Researcher: The target is a DUF3791 domain-containing protein from Bacteroidales: MTLTEGQIEIMKEDISAKLICLLMQNWHFSQQEAVDILYNSDTFNRLQDEQTGLFYQSAGYVYSYLQQELTTGDYRR

The starting nanobody is: QLQLVESGGGLVQAGGSMRLSCAASRNIDKYLIGWHRQAPGKQRELVAKILGTYTDYADSVKGRFTISRDNTKNTVYLQMNSLKVEDTAVYYCAAKKEGRDAAYWGQGTQVTVSS

Modelled complex:
Amino acid sequence: MTLTEGQIEIMKEDISAKLICLLMQNWHFSQQEAVDILYNSDTFNRLQDEQTGLFYQSAGYVYSYLQQELTTGDYRR
Amino acid sequence: QLQLVESGGGLVQAGGSMRLSCAASRNIDKYLIGWHRQAPGKQRELVAKILGTYTDYADSVKGRFTISRDNTKNTVYLQMNSLKVEDTAVYYCAAKKEGRDAAYWGQGTQVTVSS
Repeated sequence: MTLTEGQIEIMKEDISAKLICLLMQNWHFSQQEAVDILYNSDTFNRLQDEQTGLFYQSAGYVYSYLQQELTTGDYRR
Repeated sequence: QLQLVESGGGLVQAGGSMRLSCAASRNIDKYLIGWHRQAPGKQRELVAKILGTYTDYADSVKGRFTISRDNTKNTVYLQMNSLKVEDTAVYYCAAKKEGRDAAYWGQGTQVTVSS
């Protein structure tokens, strides 16, 4: 059975929540800061782009893109 | 290890401007960089921080201070405009790596704002 649009949105939201927690834990950001960082990132844009398939991946995998983007400005590697 | 050296402090009239520099001994791309200040008899407080393109400021300095970085020079700047007497403090640069508790600190630079 293929995933519905609703199921995909839930997967994206679950990953997003976990990414916010990781930012707070690893950088000691507040919740509002972590939300702002994530929602303005290229990594988040790619998570929303269903052609990337990032919503199938673990939060840790997606966080590696965000981590690289924050420290090098390049989310790809 | 990472060494941080602040410069650019001094005496300035209220309403004036000043730019502080924090020069790092090596690449700082992967560090959260912050400017802190400590006024006489007060605890040290965060003023501004930068990680990549993310910046944030203490409420007391929003709209007046701007943090920026030049990675080609391993330097972070604090542009301070519309200075007030209450901005008088020793300003410190700090750098923190992801997942680390300890930060590297500079020696501080004195900023004195006269009325």

Where do they meet?

Modeller: On a largely helical target surface, where hydrophobic Trp27, Phe29, Ile37 and Leu70 lie alongside polar Asn26, His28, Glu33, Tyr63 and Gln67. These structures and outcomes are computed, so experiments might show something different. Numbering is sequential along each chain, without an antibody scheme.

Mutated residues are always the nanobody's, and their contact partners the target's. Each trial builds on the working design, the best so far, which changes only when predicted binding improves.

Researcher: The first trial combines Leu51Ser, Tyr54Trp, Gly99Tyr and Asp101Glu. In CDR2, Leu51 rests against Trp27, Phe29 and Leu70, and Tyr54 against Phe29, Glu33 and Ile37. In CDR3, Gly99 shares a backbone hydrogen bond with Asn26, and Asp101 grazes His28. What happens?

Modeller: Predicted binding is weaker. No reliable pose emerges, so contacts cannot identify the cause.

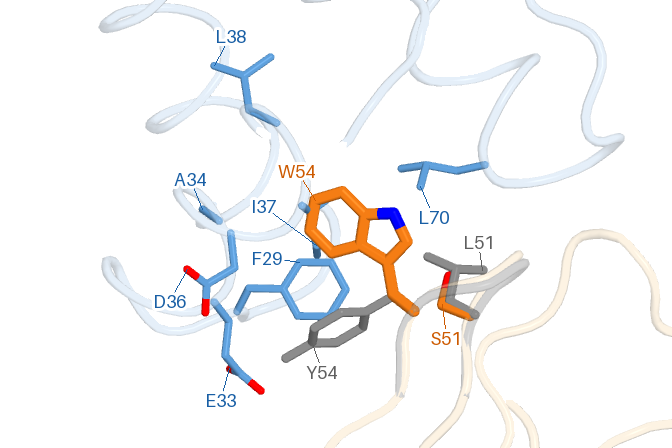
Tyr54Trp and Leu51Ser overlaid on the earlier pose near Phe29, Glu33, Ile37 and Leu70, with old side chains gray, new ones orange and target residues blue. The close-ups each come from a single predicted structure, whose polar contacts are dashed; only those that persist from model to model count as bonds in the text.

Researcher: What about Leu32Met with Leu51Asn? Both leucines touch Trp27, Leu32 from CDR1.

Modeller: The pair is predicted to destabilize the complex. The pose is uncertain, but polar asparagine may suit that hydrophobic patch poorly.

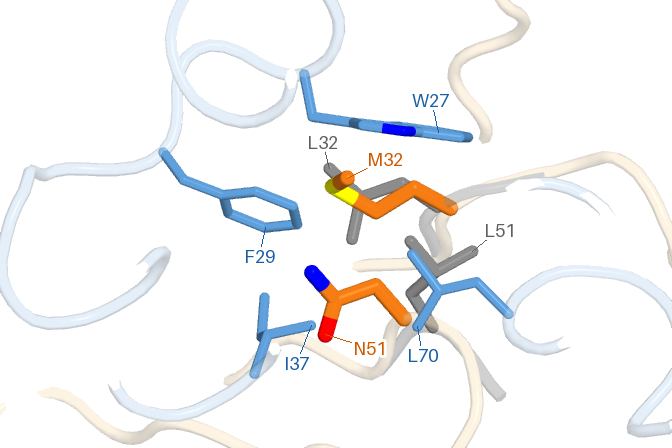
Leu51Asn and Leu32Met overlaid on the earlier pose near target Trp27, Phe29 and Leu70.

Researcher: And Lys30Pro with Asp56Asn? Lys30 in CDR1 leans on Thr71, while Asp56 in CDR2 sits near Glu33.

Modeller: Predicted binding is stronger, and both enter the working design. Pro30 only brushes Trp27 and Thr71, and Asn56 brushes Glu33. Removing repulsion between two negative charges may help, as may stiffening CDR1.

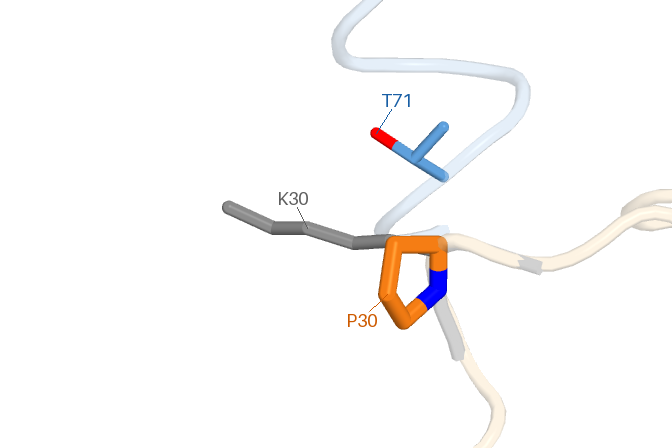
Lys30Pro beside target Thr71.

Researcher: Next are Tyr54Phe and Lys96Leu. Tyr54 hydrogen-bonds to Glu33, and Lys96 in CDR3 to the backbone of Trp27.

Modeller: They are predicted to stabilize the complex and are kept. Phe54 retains the ring's packing without the hydrogen bond, and Leu96 lies against His28. That histidine loses a hydrogen bond to nanobody Asp101 but gains one to the backbone of nanobody Arg100. Nonpolar side chains plausibly suit this aromatic surface.

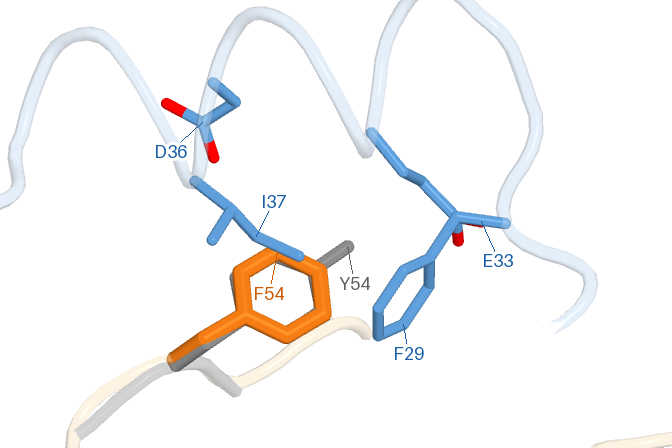
Tyr54Phe beside target Phe29, Glu33 and Ile37.

Researcher: How about Leu51Tyr, on the hydrophobic patch, with Gly99Ala, at the backbone bond to Asn26?

Modeller: Predicted binding is much weaker, with no dependable pose. Tyrosine may be too bulky there, though alanine's share is unknown.

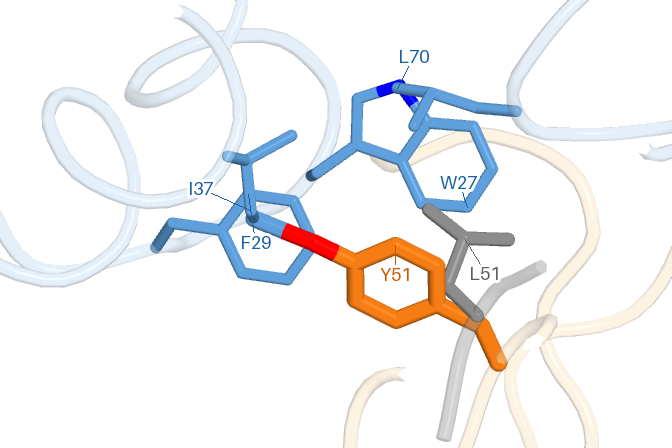
Leu51Tyr among target Trp27, Phe29, Ile37 and Leu70.

Researcher: And Gly52Glu with Gly99Pro? Gly52 in CDR2 skims Leu70, and Gly99 bonds to Asn26.

Modeller: These are predicted to destabilize the complex greatly, and the placement is unresolved. Proline restricts the backbone and lacks an amide hydrogen, which could disrupt the pairing with Asn26.

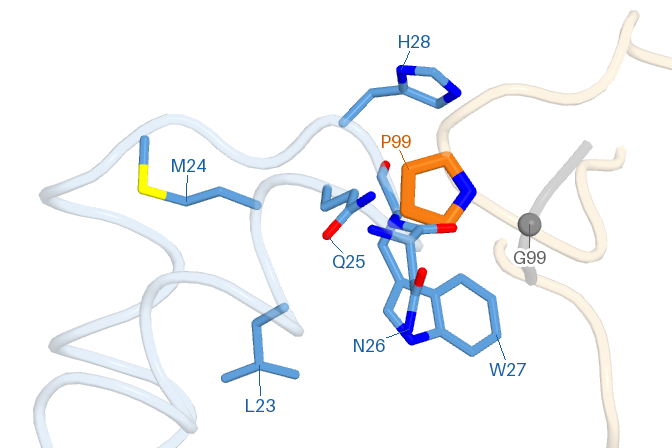
Gly99Pro overlaid on the earlier pose near target Asn26, Trp27 and His28.

Researcher: Suppose Gly52Glu, beside Leu70, comes instead with Leu96Ile, where leucine contacts His28?

Modeller: Again, predicted binding is far weaker. Glu52 presses against Leu70 and Gly73, while Ile96 hardly reaches Trp27 and His28. A charge against nonpolar surface, lost glycine flexibility or isoleucine's different branching could each contribute.

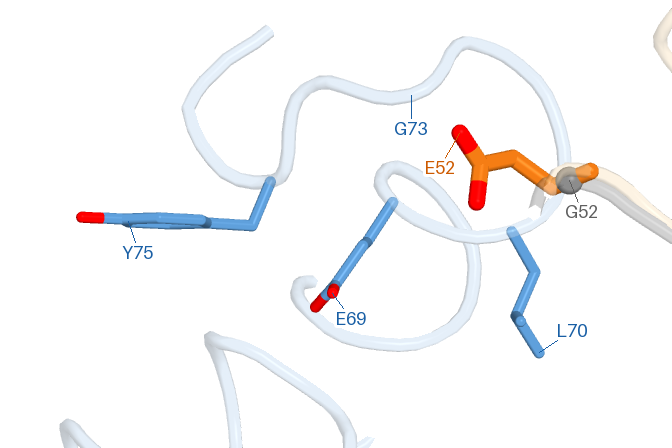
Gly52Glu beside target Leu70 and Gly73.

Researcher: What of Gly99Ser and Arg100His? The existing backbones hydrogen-bond to Asn26 and His28, respectively.

Modeller: Predicted binding is essentially unchanged, so neither is kept. Ser99 preserves the backbone bond and adds another hydrogen bond to Asn26, while His100 only grazes His28. Gain and loss may cancel.

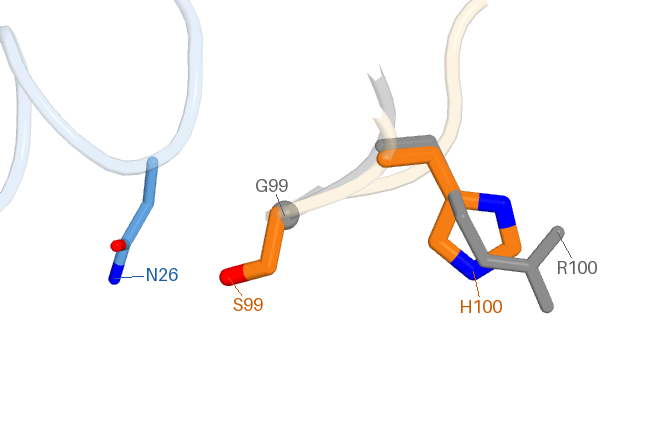
Gly99Ser and Arg100His with target Asn26.

Researcher: Next come Leu51Trp and Phe54Ser, at two residues that both rest on Phe29.

Modeller: The combination is predicted to destabilize the complex severely. Without a trustworthy pose, I can only suspect crowding at 51 and lost aromatic packing at 54.

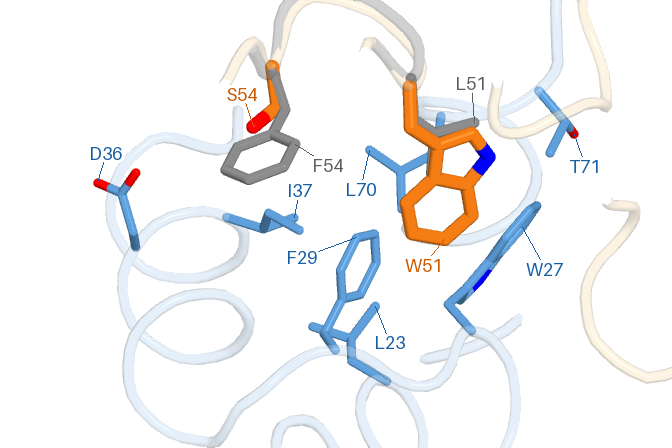
Leu51Trp and Phe54Ser overlaid on the earlier pose near target Trp27, Phe29, Ile37 and Leu70.

Researcher: What about Asp29Thr, Thr53Gly, Lys97Gln and Ala103Pro? Asp29 in CDR1 contacts Thr72, and Lys97 in CDR3 skims Trp27. Thr53 in CDR2 and Ala103 in CDR3 have no steady partner.

Modeller: Predicted binding is stronger, and all four join the working design. Thr29 stays on Thr72, Gly53 forms a backbone-to-backbone hydrogen bond with Tyr75, Gln97 brushes Asn26, and Pro103 makes no lasting contact.

Nanobody Pro30, Phe54 and Leu96 gain packing against Thr71, Tyr75 and Trp27, respectively, although nanobody Glu98 loses its hydrogen bond to Asn26. Glycine may let CDR2 settle closer, but no single mutation can be credited.

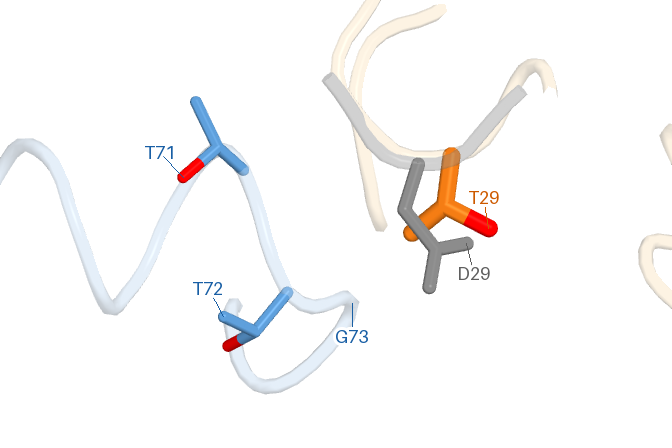
Asp29Thr beside target Thr71, Thr72 and Gly73.

Researcher: Then Gly53Tyr, Thr55Trp, Gly99Leu and Asp101Ser? The glycines bond to Tyr75 and Asn26, Thr55 in CDR2 has no steady contact, and Asp101 grazes His28.

Modeller: Predicted binding stays about level, and the working design stands. Tyr53 trades the Tyr75 bond for one to Ile37's backbone and nestles among Ile37, Asn40, Ser41, Glu69, Leu70 and Tyr75. Leu99 keeps the Asn26 bond and adds packing there, while Trp55 and Ser101 add no contacts. Nanobody Glu98 regains its Asn26 bond, but Phe54 leaves Tyr75, so the gains may merely offset the losses.

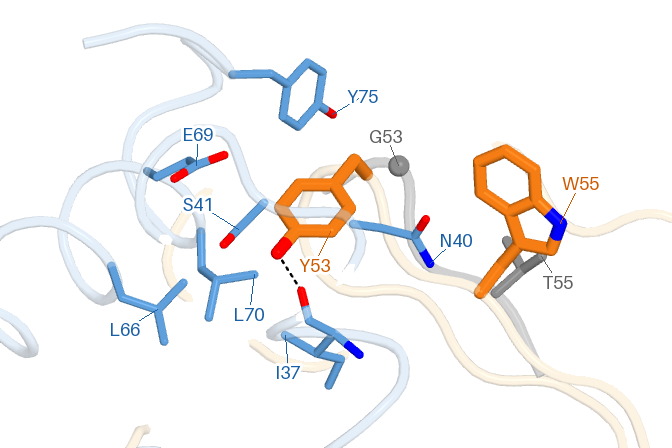
Gly53Tyr and Thr55Trp with target Ile37, Asn40, Glu69 and Tyr75.

Researcher: And Phe54Tyr with Thr55Pro? Phe54 touches Phe29, Glu33, Ile37 and Tyr75, whereas Thr55 has no regular partner.

Modeller: They are predicted to destabilize the complex. Tyr54 shifts onto Asn40 and Leu70, hydrogen-bonding to Glu69 and the Asn40 backbone, and nanobody Gly53 loses its Tyr75 bond. Proline may reshape CDR2 at a cost that contacts gained elsewhere do not repay.

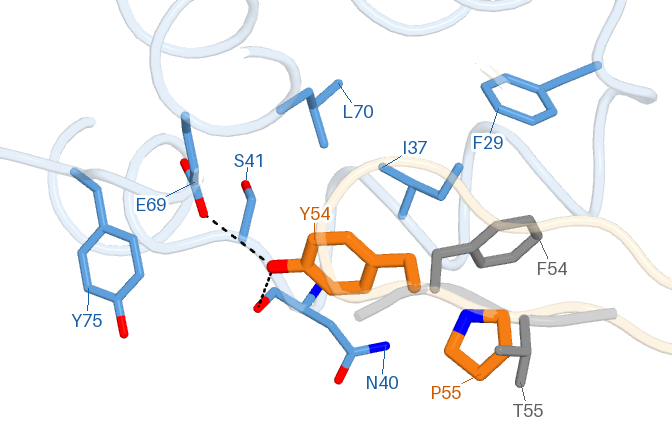
Phe54Tyr and Thr55Pro with target Asn40, Glu69, Leu70 and Tyr75.

Researcher: How do Pro30Gly, Ile33Val, Arg100Glu and Ala102Asp fare? Pro30 meets Thr71 and Arg100's backbone bonds to His28. Ile33 in CDR1 and Ala102 in CDR3 lack stable contacts.

Modeller: Predicted binding weakens. Gly30 only skims Trp27 and Thr71, Glu100 keeps the backbone bond, and the other two remain unengaged. A looser CDR1 or the added negative charge could be responsible.

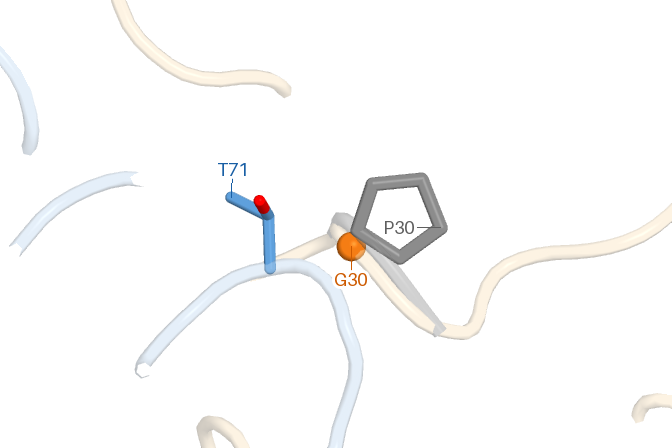
Pro30Gly beside target Thr71.

Researcher: Consider Pro30Ser, Leu32Ser, Leu96Phe and Arg100Ser. Pro30 touches Thr71, Leu32 touches Trp27 and Phe29, Leu96 spans Trp27 and His28, and Arg100 bonds to His28.

Modeller: Here predicted binding is much weaker. Ser30 and Phe96 keep those partners, but Ser32 loses Phe29 and Ser100 loses the His28 bond. In CDR2, Gly53 loses its Tyr75 bond and Phe54 leaves Phe29 and Glu33, suggesting that the loops depend on each other for positioning.

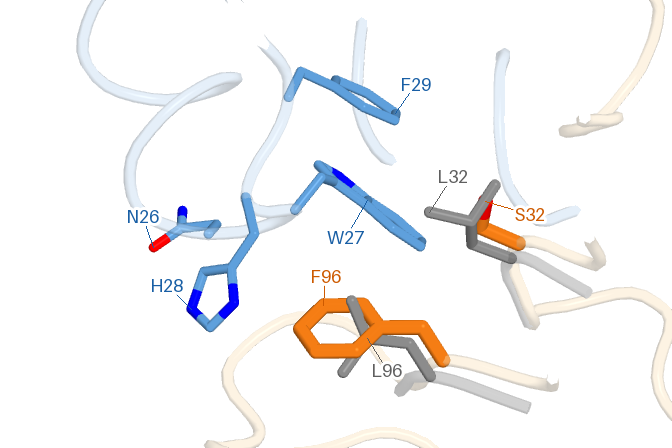
Leu96Phe and Leu32Ser near target Trp27, His28 and Phe29.

Researcher: What about Gly53Glu and Gly99Pro, at the backbone bonds to Tyr75 and Asn26?

Modeller: They are predicted to destabilize the complex sharply, leaving no credible pose. Both positions accept larger residues in another combination, so charge or proline's backbone constraints seem likelier causes than size.

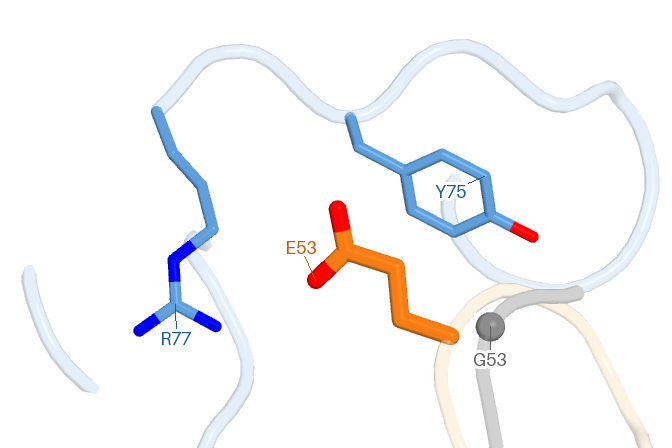
Gly53Glu near target Tyr75 and Arg77.

Researcher: And Leu32His with Phe54Leu, where both current residues contact Phe29?

Modeller: Predicted binding is far weaker. His32 retains its packing and hydrogen-bonds to Trp27's backbone, but Leu54 loses Glu33. Packing against target Thr71 and Thr72 also goes, as does the Tyr75 backbone bond. The new bond apparently cannot compensate for a poorer overall fit.

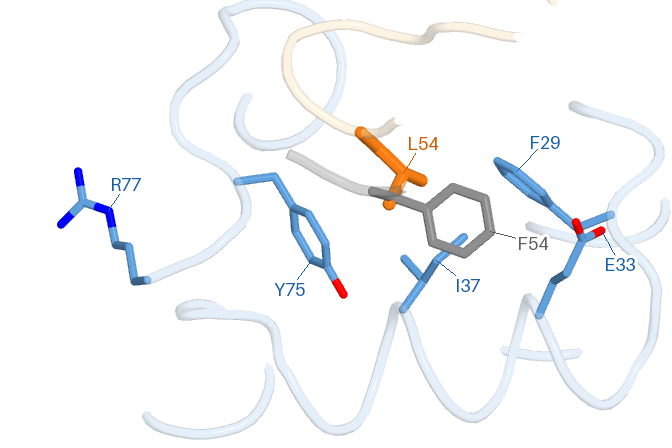
Phe54Leu among target Phe29, Glu33, Ile37 and Tyr75.

Researcher: Next are Leu51Tyr and Phe54Ile, whose existing side chains cover the patch around Phe29.

Modeller: This pair is predicted to destabilize the complex greatly. The pose is unreliable, but moving the ring from 54 to 51 probably mismatches the surface's shape.

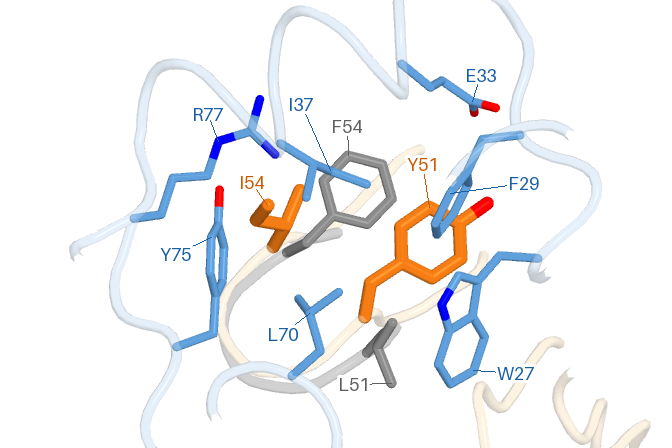
Phe54Ile and Leu51Tyr overlaid on the earlier pose near target Trp27, Phe29, Ile37 and Leu70.

Researcher: What about Phe54Met, on that same patch, with Glu98Ser? Glu98 in CDR3 lies against Asn26, Trp27, Tyr63 and Gln67, hydrogen-bonding to the latter two.

Modeller: Much weaker binding is predicted. Met54 holds only Phe29 and Ile37, and Ser98 keeps only Trp27 and the Gln67 bond. Serine seems too short to reach Tyr63, and methionine lacks the ring's broad face.

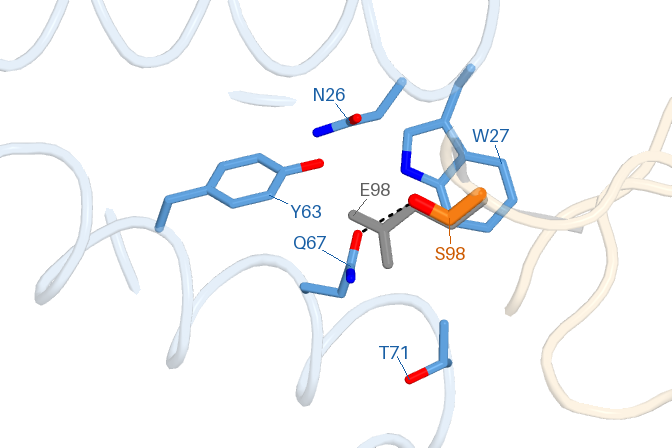
Glu98Ser among target Asn26, Trp27, Tyr63 and Gln67.

Researcher: And Phe54Tyr with Glu98Leu, starting from those same contacts?

Modeller: These are predicted to destabilize the complex severely. Tyr54 hydrogen-bonds to Glu33 but leaves Tyr75. Leu98 touches Asn26, Trp27 and Gln67 without hydrogen bonds, and the Asn26 backbone bond and packing against Thr71 and His28 disappear. Since the starting design accommodates Tyr54, losing glutamate is the likelier cause.

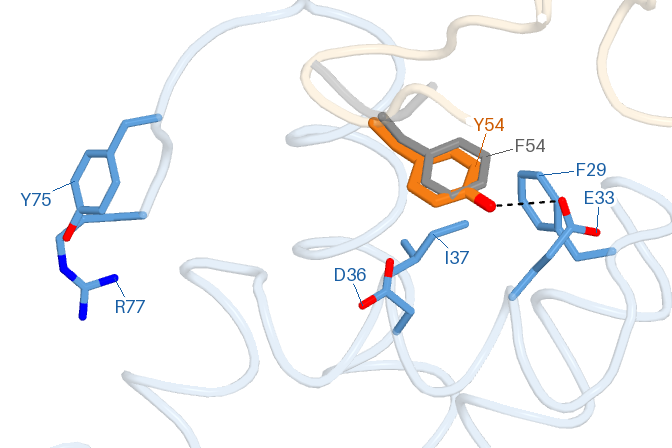
Phe54Tyr among target Phe29, Glu33, Ile37 and Tyr75.

Researcher: Which design is best overall?

Modeller: The one carrying Asp29Thr, Lys30Pro, Thr53Gly, Tyr54Phe, Asp56Asn, Lys96Leu, Lys97Gln and Ala103Pro. Its interface is confidently modelled, and predicted binding is far stronger than at the start.

Its sequence is: QLQLVESGGGLVQAGGSMRLSCAASRNITPYLIGWHRQAPGKQRELVAKILGGFTNYADSVKGRFTISRDNTKNTVYLQMNSLKVEDTAVYYCAALQEGRDAPYWGQGTQVTVSS

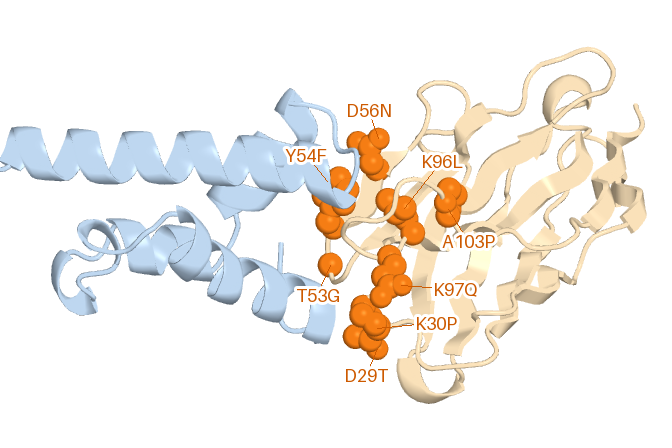
The final complex, with the target pale blue, the nanobody pale orange and mutated side chains as orange spheres.

Researcher: So what does this target want from a binder?

Modeller: The mutations come in groups, so individual preferences are inferred. The predictions favor nanobody leucines at 32, 51 and 96 and phenylalanine at 54, covering target Trp27, His28, Phe29, Ile37, Leu70 and Tyr75. Around them, they favor nanobody Glu98 hydrogen-bonding to Tyr63 and Gln67, Lys49 forming a salt bridge with Glu33, and a neutral residue at 56. Nanobody Thr29 and Pro30 rest on Thr72 and Thr71, while the backbones of Gly53, Gly99 and Arg100 bond to Tyr75, Asn26 and His28.

They disfavor combinations with polar or aromatic residues at 51, polar ones at 32, glutamate at 52, no ring at 54, proline at 99, or serine or leucine at 98. Extra contacts seem to offer little when they displace existing ones.